The starting design was a 64-residue minibinder with two helices laid against a helical face of its target, the lysozyme inhibitor LprI N-terminal domain-containing protein from Betaproteobacteria bacterium GR16-43.

Target sequence: MKTLLALLLLPAGFALAQATPEPAAPASPDPAKPLATRAEYSACLDKAEALQANRKALEVRRAAYDEGIATLQADMTAHADAGNSIDDSKKGRLASYNARGAELNGRRIRLASDATQLGKDLEDHNRRSNELKTQCGGMKVSPEDRDAVQAERAKKK

Starting binder: MDPDEEVIEIALEIARDMAEERAAASRDGNGESRRETREATPSNAAFLAAVFYASRQWKQFDRQ

Here is the predicted structure of the unmutated complex.
Amino acid sequence: MKTLLALLLLPAGFALAQATPEPAAPASPDPAKPLATRAEYSACLDKAEALQANRKALEVRRAAYDEGIATLQADMTAHADAGNSIDDSKKGRLASYNARGAELNGRRIRLASDATQLGKDLEDHNRRSNELKTQCGGMKVSPEDRDAVQAERAKKK
Amino acid sequence: MDPDEEVIEIALEIARDMAEERAAASRDGNGESRRETREATPSNAAFLAAVFYASRQWKQFDRQ
């Protein structure tokens, strides 16, 4: 026993919402930016590929550097703790403590050198990346030239 | 935390711990044995400068 006659006020579906009469008018014309040559496009792809490879290499070096910093901190903490319990009356223990201290300081020197070299290599990478963006950013190339260059690059494998 | 900020904080702890060790040695008159080690090493300032230099470059690198 279920007579569900919901009152249905039909929305009168008028086509008053006609299809929008037109897409947005084209923007005011600007002079067309010249298309890049096939050679210019290919050179940009080569540079981007080289920078991507360099980025991966720098990320590996970053991980090793970060681990070296963290490990040095841990080992210095352990060394300081060991120093608190040294019996000075035993010359051998003091000499070993000092030798360990010199080793840790040598690792700090190496990490400073690594940081400097990473900084220089990063500065070069960042400069080359910015130059690539300037030279190749927003580059327009014909679909024909894009497809030809991509086909040529695939064949070199 | 930004991994780059973590590395900087760790480097600051390394430099502080070395400075505290030097201060303790000077107070106790034990600086002679640790002075030999110190004379073979660059300063904490050079270490921190190198870490900060790399840190600035990593920030630009990470924005790309």

On the binder's first helix, Ile10, Ile14 and Met18 covered a patch that included target Ile69, Leu72, Gln73 and Met76. The second helix ran from binder Phe47, beside target Arg108 and Ala112, to binder Trp58 and Phe61, against target Leu58 and Leu122. Every structure and outcome here was computed, not measured in an assay.

## Trial 1: positions 10 and 61

The prediction for isoleucine 10 to methionine with phenylalanine 61 to alanine was that binding fell sharply, leaving the starting design as the incumbent. Binder Phe61 had rested against target Arg55, Leu58, Glu59, Leu122 and His125, a surface alanine probably could not cover. The variant could not be placed reliably, and neither substitution was tested alone.

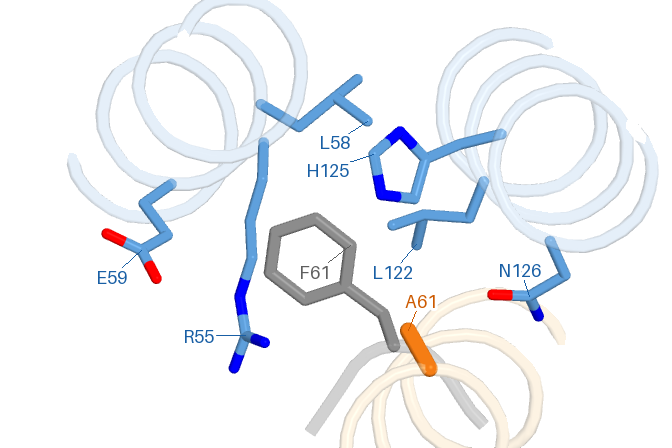
Phenylalanine 61 to alanine near target Leu58, Leu122 and His125, with the old side chain gray, the new one orange and target residues blue. Each close-up shows one of several predicted models, with close polar atoms joined by dashes; the discussion ignores those that don't recur across predictions.

## Trial 2: positions 11, 14 and 43

After alanine 11 to lysine, isoleucine 14 to valine and serine 43 to threonine, modelled binding moved far below the incumbent's. Binder Ile14 had reached target Leu72, Gln73, Met76 and Arg108, whereas the shorter valine held none steadily. The binder shifted, its new Lys11 meeting target Gln73 while its Ile10 and Glu13 lost their hold there.

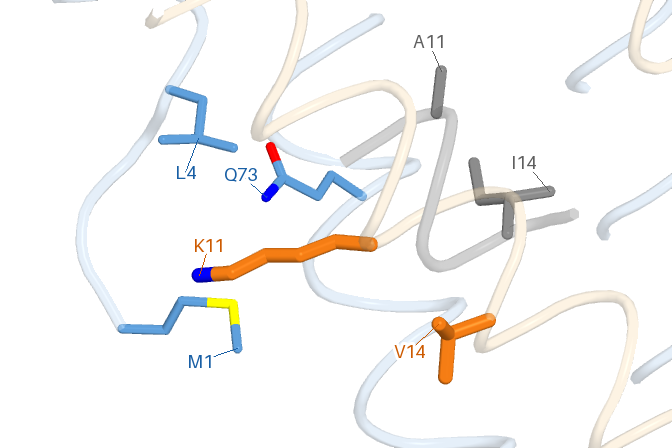
Isoleucine 14 to valine and alanine 11 to lysine with target Met1, Leu4 and Gln73, the old binder overlaid on the new pose.

## Trial 3: positions 42 and 50

With proline 42 to lysine and alanine 50 to isoleucine, the binder was expected to bind less tightly. Position 42 made no lasting contact either way. Position 50 traded target Ala112 for Ala115 and Thr116, and hydrogen bonds to target Arg108 and Lys120 disappeared, suggesting that the branched side chain disturbed the helix's seating.

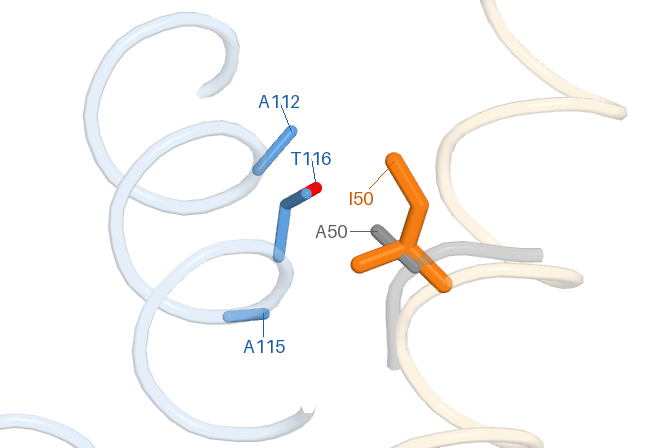
Alanine 50 to isoleucine beside target Ala112, Ala115 and Thr116.

## Trial 4: positions 21 and 61

Glutamate 21 to methionine with phenylalanine 61 to glutamine made predicted binding much weaker. No dependable complex emerged. Binder Glu21 had only grazed target His79 and Tyr97, so the likelier cause was putting a polar amide where an aromatic ring had covered two target leucines.

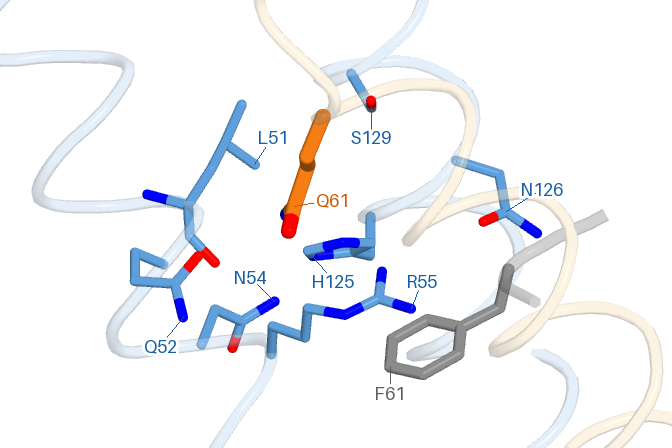
Phenylalanine 61 to glutamine, overlaid on the earlier pose, near target Arg55, His125 and Asn126.

## Trial 5: positions 10, 33 and 58

For isoleucine 10 to valine, serine 33 to proline and tryptophan 58 to phenylalanine, the computed verdict was roughly flat binding, and the incumbent stayed. Binder Val10 kept target Ile69 and Gln73, while position 33 gave up only a marginal contact. Binder Phe58 retained target Arg62 and Leu122 and exchanged Leu58 for Leu118, so a smaller aromatic seemed adequate.

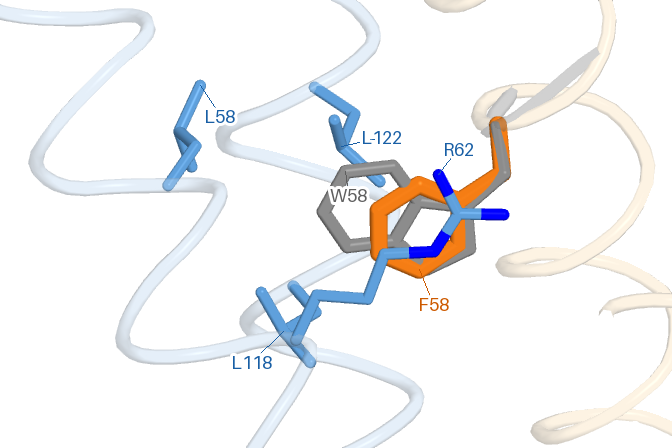
Tryptophan 58 to phenylalanine among target Leu58, Arg62, Leu118 and Leu122.

## Trial 6: positions 17 and 61

Following aspartate 17 to leucine and phenylalanine 61 to histidine, modelled binding dropped steeply. The binder's placement became uncertain. Its Asp17 had merely brushed target Met76, so suspicion again fell on position 61, where histidine kept a ring but offered a smaller, more polar one.

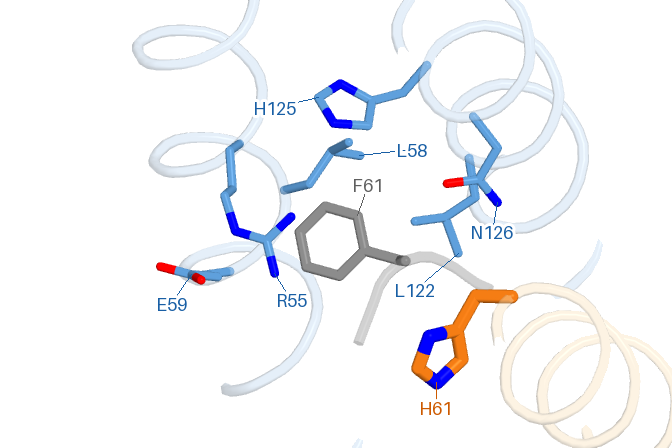
Phenylalanine 61 to histidine, overlaid on the earlier pose, near target Leu58, Leu122 and His125.

## Trial 7: positions 13 and 64

With glutamate 13 to aspartate and glutamine 64 to valine, the binder was expected to bind about as tightly, and neither was kept. Binder Asp13 preserved the hydrogen bond to target Gln73. Binder Val64 replaced hydrogen bonds to target Asn126 and Ser129 with simple packing, suggesting that those terminal bonds were dispensable.

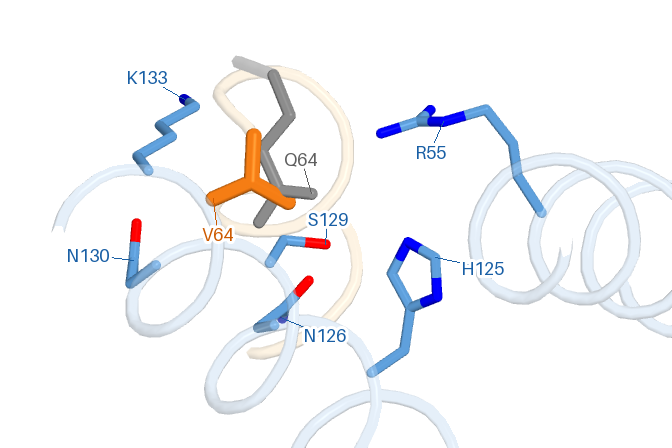
Glutamine 64 to valine beside target Asn126 and Ser129.

## Trial 8: positions 11 and 21

Alanine 11 to aspartate with glutamate 21 to aspartate greatly weakened predicted binding. Binder Asp11 found no steady partner, and binder Asp21 lay against target Met76, an unpromising neighbour for a carboxylate. Binder Ile10 and Glu13 both lost target Gln73, and the former also lost target Ile69, so peripheral substitutions apparently unsettled the first helix.

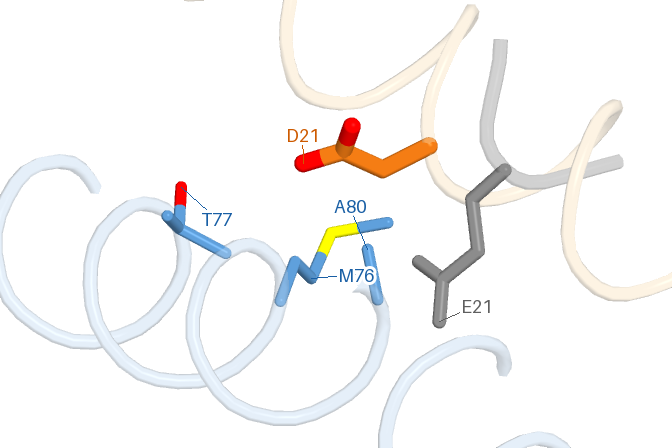
Glutamate 21 to aspartate near target Met76, Thr77 and Ala80, the old binder overlaid on the new pose.

## Trial 9: positions 47 and 57

The prediction for phenylalanine 47 to valine with glutamine 57 to methionine was a large fall in binding. Binder Phe47 had spanned target Ile69, Arg108 and Ala112, and the side chain of binder Gln57 had hydrogen-bonded to target Asn126. Valine lacks that reach and methionine that amide, but no trustworthy structure showed which loss mattered.

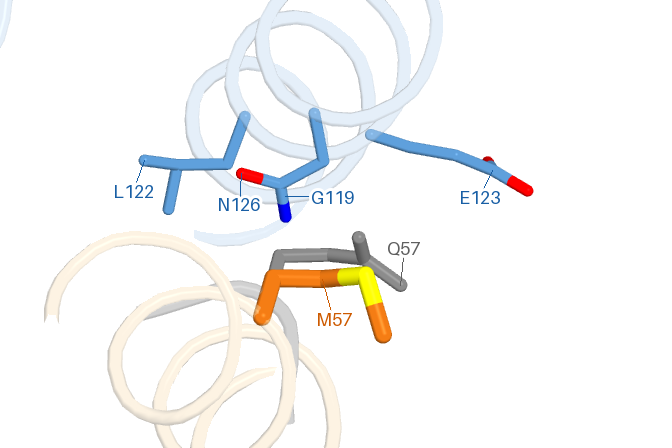
Glutamine 57 to methionine near target Gly119, Leu122, Glu123 and Asn126.

## Trial 10: positions 10 and 14

After isoleucine 10 to leucine and isoleucine 14 to alanine, modelled binding moved sharply downward. Neither new residue held the patch around target Gln73, the binder shifted, and its Met18 left target Met76 and Arg108. As in trial 2, shrinking position 14 accompanied a displaced binder, implying a need for hydrophobic bulk there.

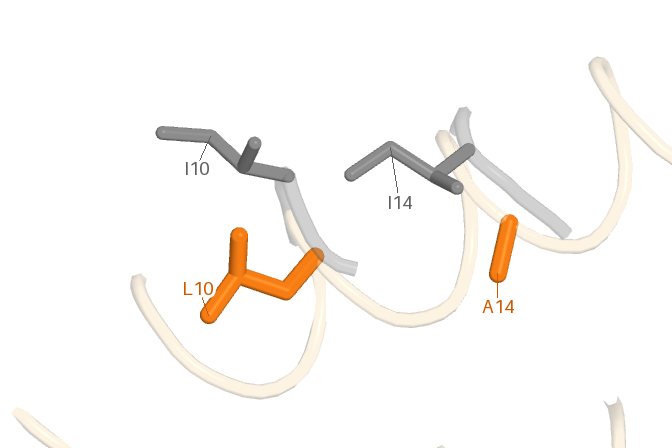
Isoleucine 14 to alanine and isoleucine 10 to leucine, the old binder overlaid on the new pose, with no target residue near enough to draw.

## Trial 11: positions 50 and 61

With alanine 50 to asparagine and phenylalanine 61 to methionine, the binder was expected to hold less tightly. Binder Asn50 gained hydrogen bonds to target Thr116 and the Ala112 backbone, and binder Asp62 switched its salt bridge from target Arg62 to Arg55. Binder Met61 kept the ring's partners except target Glu59. Its hydrophobicity may explain why this loss was milder than the others involving position 61.

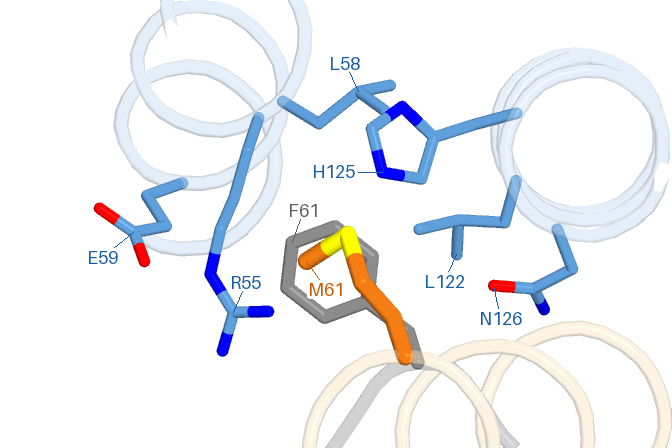
Phenylalanine 61 to methionine among target Arg55, Leu58, Glu59, Leu122 and His125.

## Trial 12: positions 33, 54 and 57

Serine 33 to aspartate, alanine 54 to proline and glutamine 57 to valine made computed binding far weaker. The complex could not be modelled with confidence. Binder Ala54 had faced target Ala115 from within the second helix, where proline would remove a backbone hydrogen bond. Valine, a poor helix former, may have added strain opposite target Leu122.

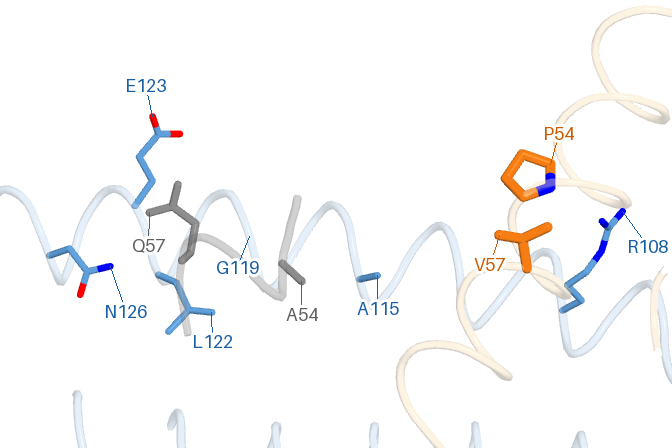
Glutamine 57 to valine and alanine 54 to proline, overlaid on the earlier pose, near target Ala115, Leu122 and Asn126.

## Trial 13: positions 43 and 54

For serine 43 to glutamine with alanine 54 to methionine, the computed verdict was that binding rose, and this design became the incumbent. Binder Gln43 hydrogen-bonded to target Arg108, which serine had scarcely reached. Binder Met54 kept target Ala115 and extended to Arg62, Tyr65 and Leu118, plausibly filling space that alanine had left empty. Either substitution, or both, could have supplied the gain.

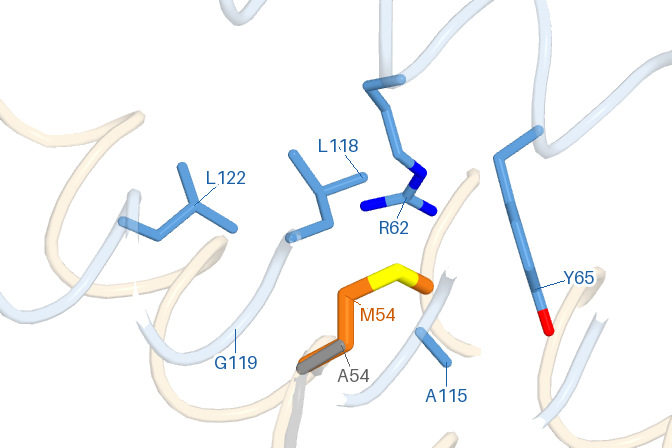
Alanine 54 to methionine among target Arg62, Tyr65, Ala115 and Leu118.

## Trial 14: positions 18 and 57

After methionine 18 to asparagine and glutamine 57 to arginine, modelled binding sank far below the new incumbent's. Binder Met18 had lain against target Met76, Leu104, Asn105 and Arg108, and the short, polar asparagine lost them all. Binder Arg57 kept its packing and backbone hydrogen bond but lost the side-chain bond to target Asn126. The vacated patch at position 18 looked the greater cost.

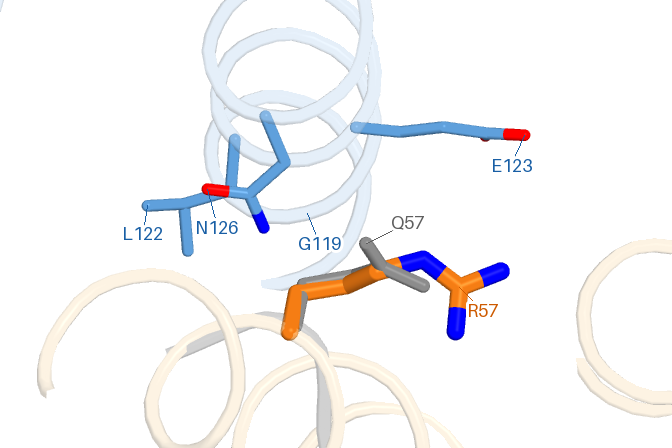
Glutamine 57 to arginine near target Leu122, Glu123 and Asn126.

## Trial 15: positions 44 and 50

With asparagine 44 to arginine and alanine 50 to glycine, looser binding was expected. Position 44 lost its faint contact with target Arg108, perhaps through charge repulsion. Glycine removed the methyl group that had touched target Ala112 and may also have made the helix less stable.

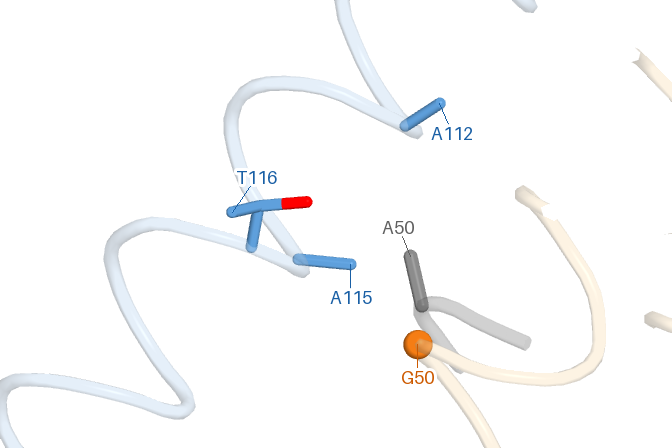
Alanine 50 to glycine beside target Ala112, Ala115 and Thr116.

## Trial 16: positions 4, 13 and 47

Aspartate 4 to threonine, glutamate 13 to leucine and phenylalanine 47 to methionine weakened predicted binding. Position 4 lost a salt bridge to target Arg62, position 13 moved from target Gln73 to Leu72 and Met76, and position 47 exchanged target Ile69 for Ile109. The whole binder shifted, leaving the individual effects unresolved.

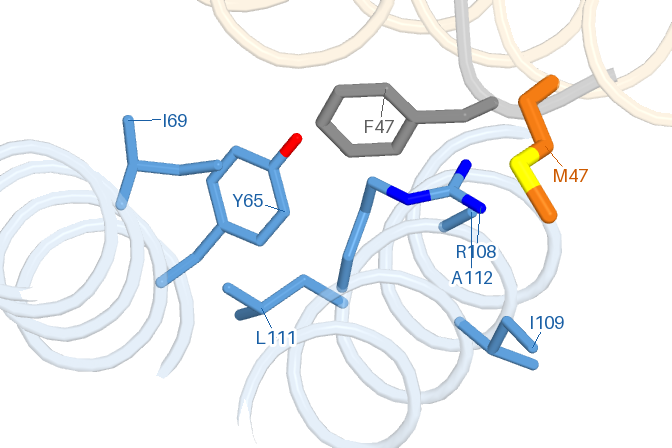
Phenylalanine 47 to methionine among target Ile69, Arg108, Ile109 and Ala112.

## Trial 17: positions 13 and 60

The prediction for glutamate 13 to alanine with glutamine 60 to asparagine was essentially level binding, so the incumbent stood. Binder Ala13 only skimmed target Gln73, and position 60 stayed marginal. Binder Gln57 lost a hydrogen bond to target Asn126 at no evident cost.

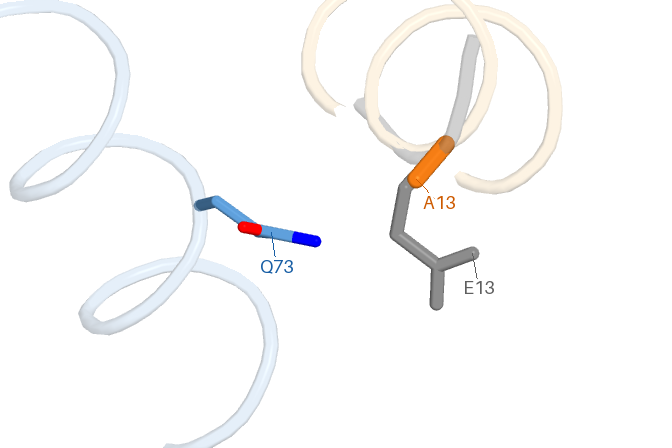
Glutamate 13 to alanine beside target Gln73.

## Trial 18: positions 4, 53 and 57

After aspartate 4 to asparagine, tyrosine 53 to arginine and glutamine 57 to alanine, modelled binding moved upward, and all three were carried forward. Binder Asn4 held target Arg62 by a hydrogen bond in place of a salt bridge. Binder Arg53 gave up tyrosine's bond to target Gly119 but formed a salt bridge with target Glu123, a possible source of the gain. Binder Ala57 retained packing against target Leu122 and the backbone bond to target Asn126, suggesting that glutamine was unnecessary.

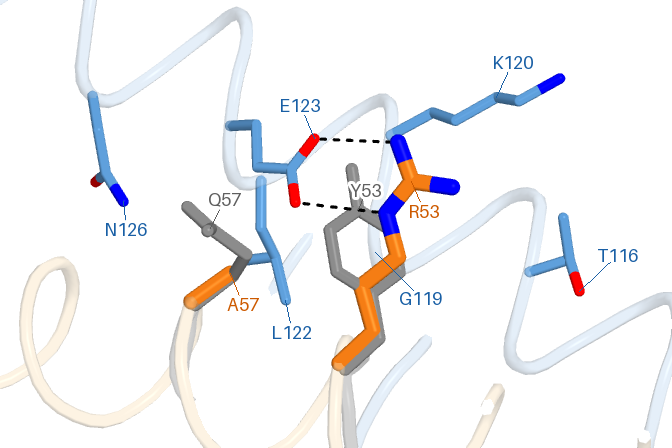
Glutamine 57 to alanine and tyrosine 53 to arginine near target Gly119, Leu122, Glu123 and Asn126.

## Trial 19: positions 6 and 17

Glutamate 6 to arginine with aspartate 17 to leucine made predicted binding stronger, and both joined the incumbent. Binder Arg6 came just within reach of target Asp66 and Ala70, perhaps improving the charge match. Binder Leu17 settled against target Met76, a better hydrophobic pairing than aspartate had offered. The same leucine had appeared in trial 6, which further implicated the histidine in that loss.

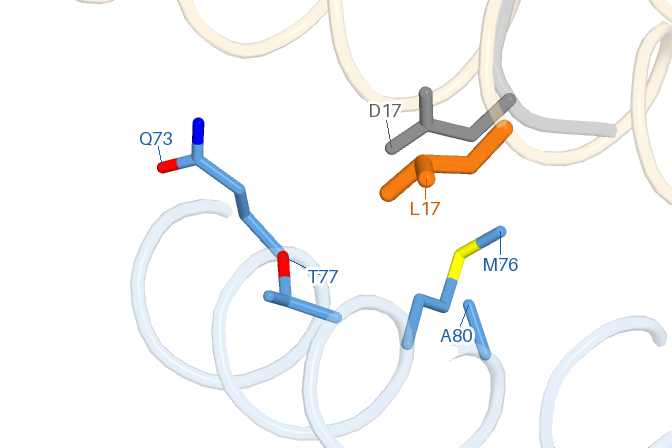
Aspartate 17 to leucine near target Gln73, Met76, Thr77 and Ala80.

## The final design

The best design combined the substitutions of trials 13, 18 and 19. It was predicted to bind far better than the start, with a confidently modelled interface.

Final binder: MDPNERVIEIALEIARLMAEERAAASRDGNGESRRETREATPQNAAFLAAVFRMSRAWKQFDRQ

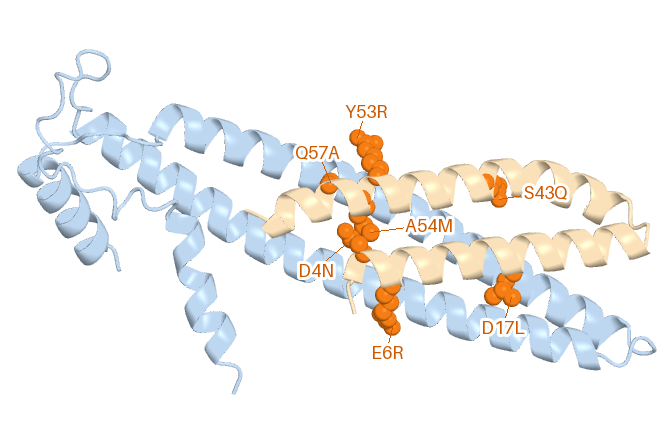
The final complex, with the target pale blue, the binder pale orange and side chains that differ from the start as orange spheres.

## What this target wants

On the binder's first helix, the predictions favored a hydrophobic face against target Ile69, Leu72 and Met76: isoleucine or valine at 10, isoleucine at 14, leucine at 17 and methionine at 18. On the second, they favored phenylalanine at 47 and 61, alanine at 50, methionine at 54 reaching target Tyr65 and Leu118, and an aromatic at 58. The preferred polar partners were glutamine at 43 for target Arg108 and arginine at 53 for target Glu123. Alanine sufficed at binder position 57, and positions 13, 60 and 64 tolerated some variation.

The predictions disfavored small or polar replacements at binder positions 14, 18 and 61, loss of the ring at 47, charge at 11, glycine or larger residues at 50, and proline at 54. Because substitutions always came in groups, each single-position preference remains an inference.